Fitting a minibinder to a YbhB/YbcL family protein

A surface that mixes carboxylates with exposed hydrophobic side chains poses an awkward problem, since a binder has to cover the greasy parts without leaving charges stripped of water and unpaired. The site here, formed mostly by strands and loops, belongs to a YbhB/YbcL family Raf kinase inhibitor-like protein from a Gemmatimonadota bacterium.

Target sequence: MKGAPPLAIALALSTWACGNDDPTGVVTPCADDVGRVSVTVGAGLQPVIDWEPDCAVAFVLIEEGASDVWSVGTDPPGTTDIGDPDLVNLILPPVTFGVVPDGVDEFQAPEPLQAGHTYEVVLWRSPPGSTADCMSIAFGGCLMAVHEFFR

Starting design, a 67-residue, three-helix minibinder: GVTQRDLFYELRDLRHLQRQNGVSEDVVLELAGAKANAKGKSLEELYDVLVEVKAKLEAYIAERNAQ

All structures and binding changes were computed from modelled interfaces, and none was measured. Each variant introduced mutations into the best design so far, leaving the target unchanged.

The first mutation was Q4H, in helix 1. The glutamine hydrogen-bonded to target T74 and, through its backbone, D75, and lay against P76 and V88. Q4H in the binder was predicted to strengthen binding and was carried forward. Histidine kept these contacts except the bonds to T74. Its ring may suit this spot, but the contacts alone did not explain the gain.

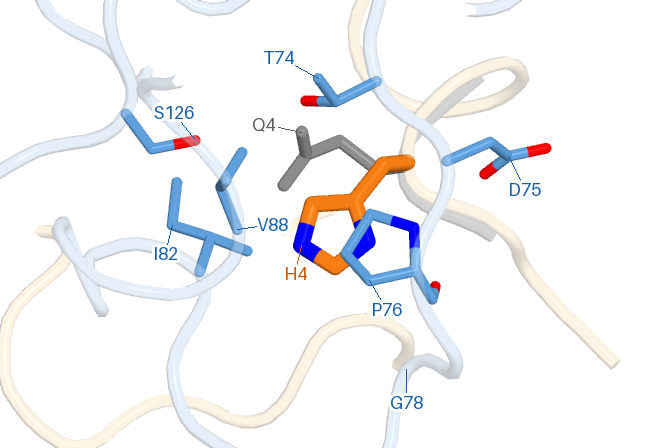
Q4H near target T74, D75, P76 and V88, with the old side chain gray, the new one orange and target residues blue. Each close-up shows one of several predicted models, with close polar atoms joined by dashes; only those that persist from model to model count as bonds in the text.

In F8Y+L29G, the original phenylalanine sat against target A58, F59 and W124, while the helix 2 leucine grazed I137. With these mutations, the binder ranked below the best design so far in predicted binding. Tyrosine reached target E63 with a hydrogen bond, but the binder shifted and its Y9 lost target F59, S71 and F107. Either the added hydroxyl or a helix-loosening glycine could have been responsible.

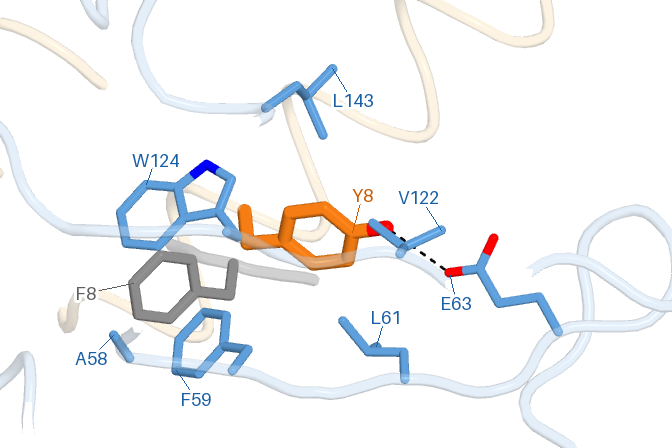
F8Y among target A58, F59, E63 and W124.

The L7A+F8Q variant replaced the same phenylalanine and its neighbour, which touched target I82. It was predicted to be the weaker binder. Alanine made no lasting contact, glutamine kept only target F59, and the repositioned binder lost the salt bridge from its R15 to target E120. Reduced hydrophobic burial was the likely cost.

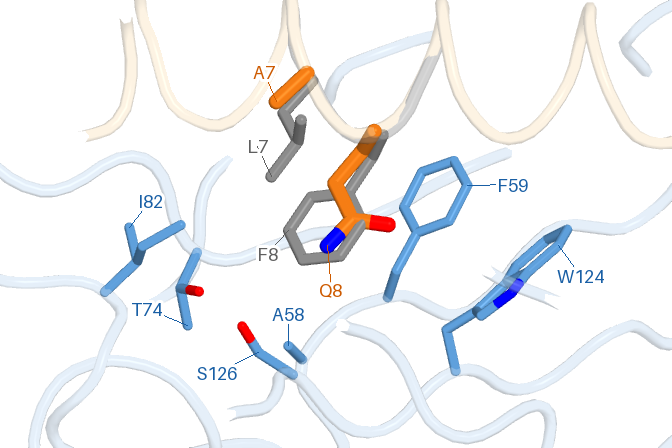
L7A+F8Q with target A58, F59, I82 and W124.

R5E reversed the charge of a helix 1 arginine that lay against target F107 and hydrogen-bonded to its backbone. The mutation was predicted to weaken binding. Glutamate still touched F107 but lost that bond and sat close to target D75, suggesting repulsion between the carboxylates.

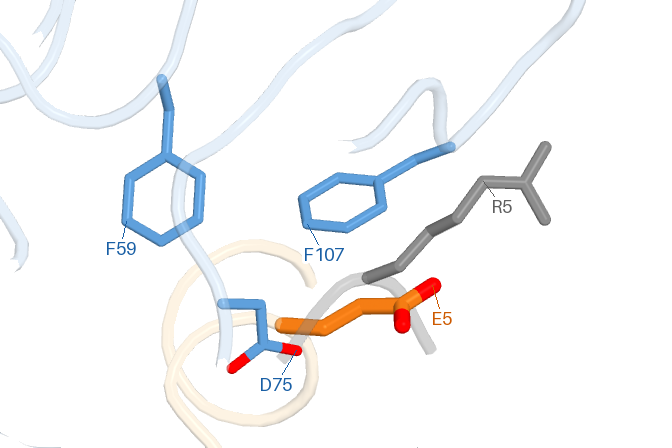
R5E beside target F59, D75 and F107.

T3V+N37Q changed binder loop residues, the threonine skimming target D75 and the asparagine A132 and I137. With this pair, predicted binding fell below that of the best design so far. The replacements made the same marginal contacts, while binder F8 lost target A58 and binder Y9 lost F59 and S71. The effect may have been indirect, as nothing local explained it.

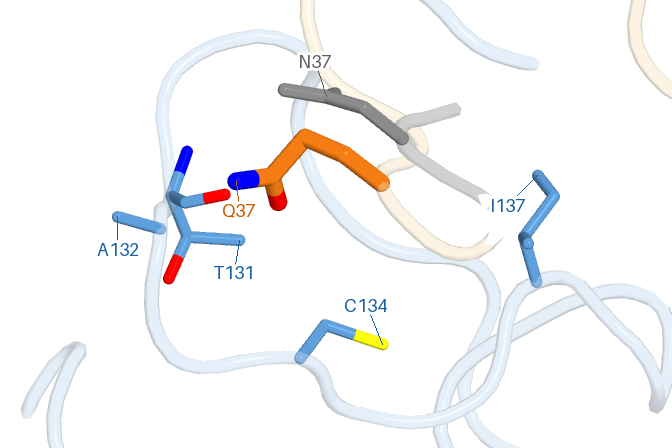
N37Q near target A132 and I137.

The Q18L+E25F variant replaced a helix 1 glutamine that brushed target F139 and a helix 2 glutamate salt-bridged to target R36. It was predicted to be neither stronger nor weaker, and was not kept. Leucine found no regular partner, while phenylalanine met target M135 and S136 as the binder moved. New packing may have offset the lost salt bridge.

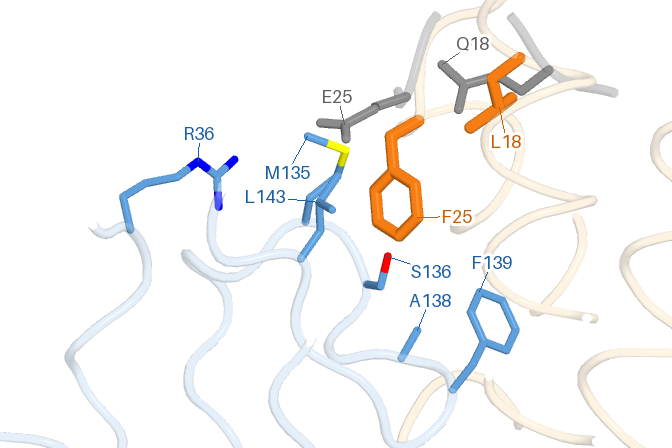
Q18L+E25F with target R36, M135, S136 and F139.

V28A+L29M fell in helix 2, where the valine had no consistent target contact and the leucine just reached target I137. These mutations left predicted binding about as it was and were set aside. Alanine remained unengaged and methionine only brushed target S136, so there was probably little at stake in this arrangement.

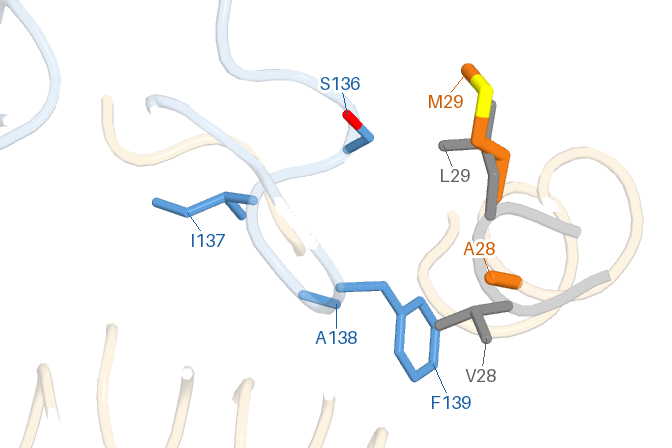
V28A+L29M alongside target S136, I137 and F139.

K39Q+L50I changed a loop lysine at the fringe of target G129 and A132, and a helix 3 leucine that grazed F139. With both, the binder ranked alongside the best design so far in predicted binding, and neither was retained. Glutamine skimmed target S130 and isoleucine held no contact, apparently a change too peripheral to matter.

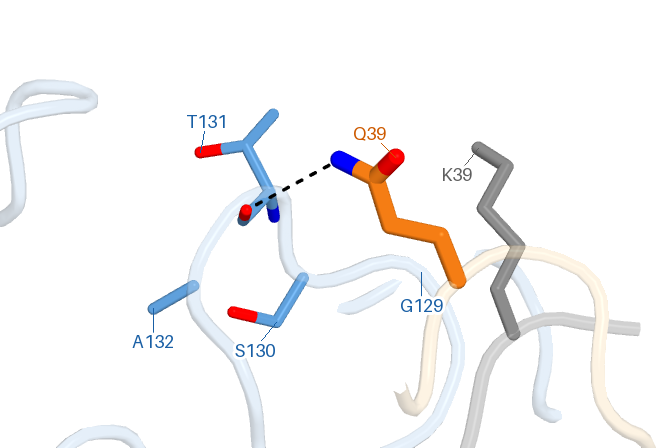
K39Q near target G129, S130 and A132.

The L14Y+L46N variant replaced leucines resting on target F139, from helix 1, and on I82 and G140, from helix 3. Its computed binding was about the same, so it was not adopted. Tyrosine made no persistent contact, while asparagine picked up target F139. Neither leucine seemed essential here.

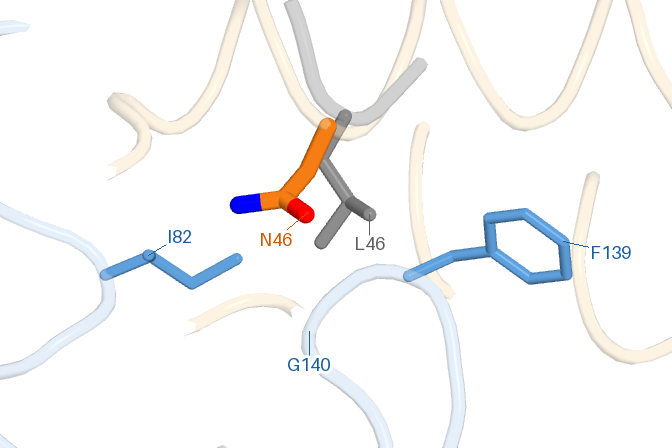
L46N with target I82, F139 and G140.

R5Y+F8V altered the arginine at target F107 and the phenylalanine at A58, F59 and W124. The pair was predicted to weaken binding greatly. The binder could no longer be placed reliably, leaving no new contacts to interpret. Valine is small and a poor helix former, which offered a plausible cause, but the tyrosine could also have contributed.

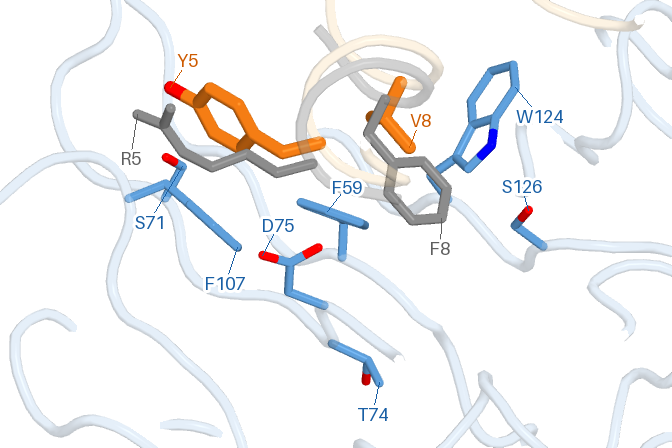
R5Y+F8V with target F59, D75, F107 and W124.

In H4Y+R5Q, the histidine had contacted target D75, P76 and V88, and the arginine F107. With these mutations, predicted binding stayed level with the best design so far, which remained in place. Tyrosine added packing against target D75 and I82, while glutamine touched F107 without the hydrogen bond. A positive charge at binder position 5 thus looked dispensable, at least beside this tyrosine.

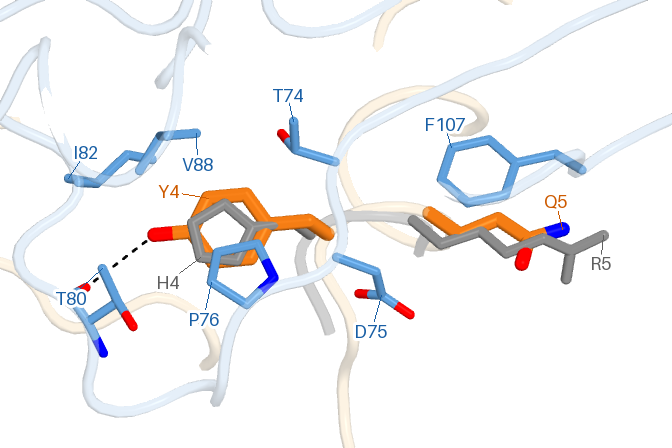
H4Y+R5Q among target D75, P76, I82, V88 and F107.

The H16R+L46F variant replaced a helix 1 histidine, which hydrogen-bonded to target E63 and touched A66, and the leucine at target I82 and G140. It was the stronger binder in the prediction, and both mutations were carried forward. Arginine formed salt bridges with target E63 and D68 and hydrogen-bonded to the A66 backbone, while phenylalanine kept I82. Charge pairing seemed the likelier source of the gain, although the mutations were not separated.

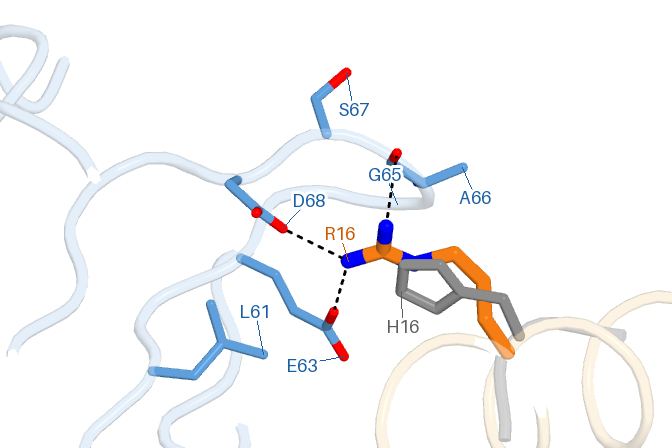
H16R beside target E63, A66 and D68.

L50I was then made alone, at a leucine that now had no stable contact with the target. It left predicted binding essentially unchanged and was not kept. Isoleucine reached target M135, but that contact apparently added little.

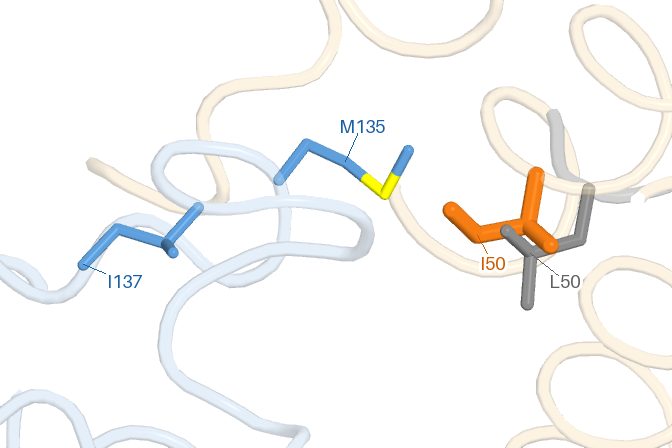
L50I near target M135 and I137.

Q20A+L50F changed the same unengaged leucine and a helix 1 glutamine that brushed target A66. With this pair, the binder ranked above the best design so far in predicted binding and took its place. Alanine had no regular partner, whereas phenylalanine settled against target T131, C134 and M135. Binder E25 also gained target S136 and I137, and binder L29 gained A132. The large ring probably filled space that leucine and isoleucine could not, though alanine may have helped by favoring the helix.

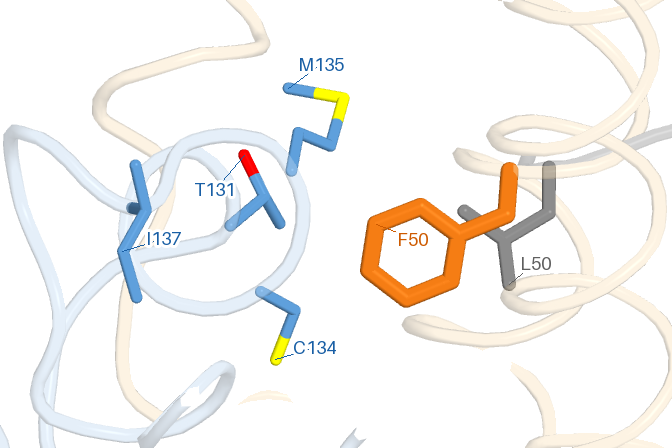
L50F with target T131, C134 and M135.

The R5K+R16F variant replaced the arginine contacting target D75 and F107 and the one engaging E63, A66 and D68. It was predicted to be a far weaker binder. Lysine kept only target F107, phenylalanine lay against E63 and A66 without polar bonds, and the binder moved. The lost salt bridges were the likeliest cause, though this pair alone could not establish that.

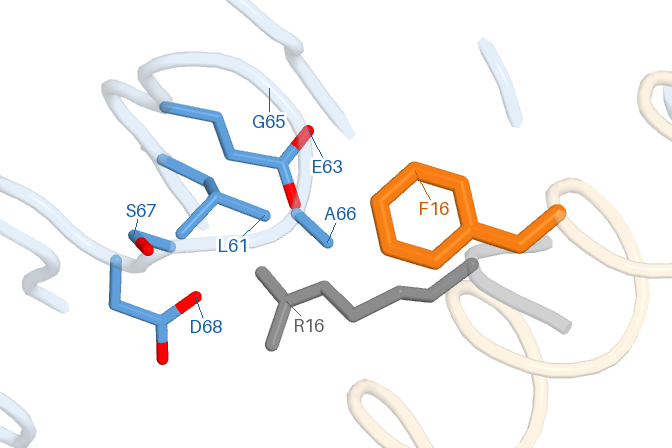
R16F near target E63, A66 and D68.

R5Q+F50P again changed the arginine at target D75 and F107, together with the phenylalanine covering T131, C134 and M135. These mutations were predicted to weaken binding sharply. Glutamine retained only target F107 and proline only M135. Since R5Q had been tolerated beside H4Y, suspicion fell on the proline, which removed the aromatic ring and may have distorted helix 3.

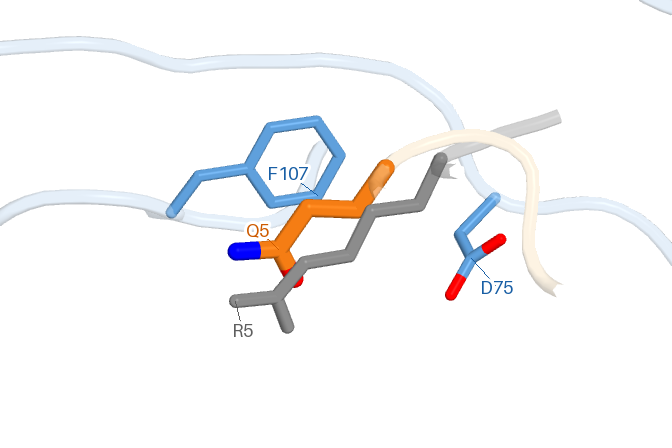
R5Q beside target D75 and F107.

H4N+Y9E replaced the histidine at target D75, P76 and V88, and a helix 1 tyrosine that lay against target F59 and F107 and hydrogen-bonded to the latter's backbone. With these, predicted binding dropped below that of the best design so far. The binder shifted, and asparagine bonded to the target T74 backbone but left P76 and V88, while glutamate found no lasting partner. Losing the packing of either ring could have accounted for the decline.

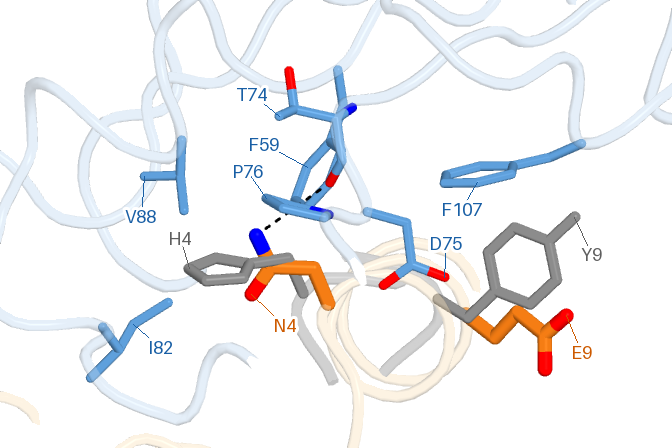
H4N+Y9E among target F59, T74, P76, V88 and F107.

The R16F variant changed only the arginine that paired with target E63 and D68 and bonded to the A66 backbone. It was predicted to be much the weaker binder. Phenylalanine still touched target E63 and A66 but could supply none of those polar interactions. This mutation was therefore sufficient for a large loss without R5K, probably because it crowded an acidic patch without balancing its charge.

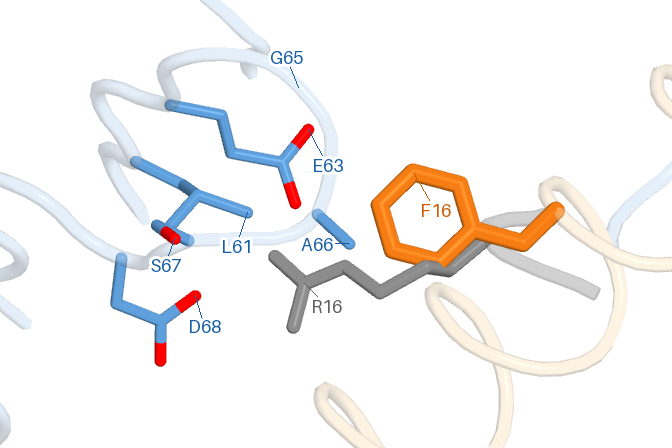
R16F with target L61, E63, A66 and D68.

The best design overall carried Q4H+H16R+Q20A+L46F+L50F. It was predicted to bind far better than the starting design, and its interface was modelled with confidence.

Final sequence: GVTHRDLFYELRDLRRLQRANGVSEDVVLELAGAKANAKGKSLEEFYDVFVEVKAKLEAYIAERNAQ

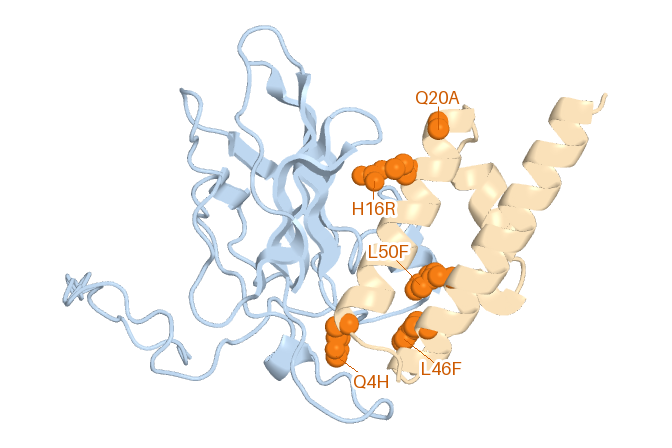
The whole final complex, with the target pale blue, the binder pale orange and side chains that differ from the start as orange spheres.

Taken together, the predictions favored a binder whose first helix met both kinds of chemistry at this site. Its early turns offered rings and hydrophobic side chains: H4 against target P76 and V88, F8 against target A58, F59 and W124, and Y9 against target F59 and F107. Its later turns offered R12, R15, R16 and R19 to the target's acidic E63, D68 and E120. Of those arginines only R16 was varied, so the case for the others rested on their modelled contacts. From helix 3, the favored design put F46 against target P127 and T131 and F50 against target T131, C134 and M135, though each ring arrived with another mutation.

The predictions argued against an acid at binder position 5 and against phenylalanine in place of the arginine at 16. Less directly, paired mutations argued against replacing binder F8, putting an acid at 9 or putting proline at 50. What they favored was aromatic packing over the target's hydrophobic patches, with long, positively charged hydrogen-bond donors facing its carboxylates.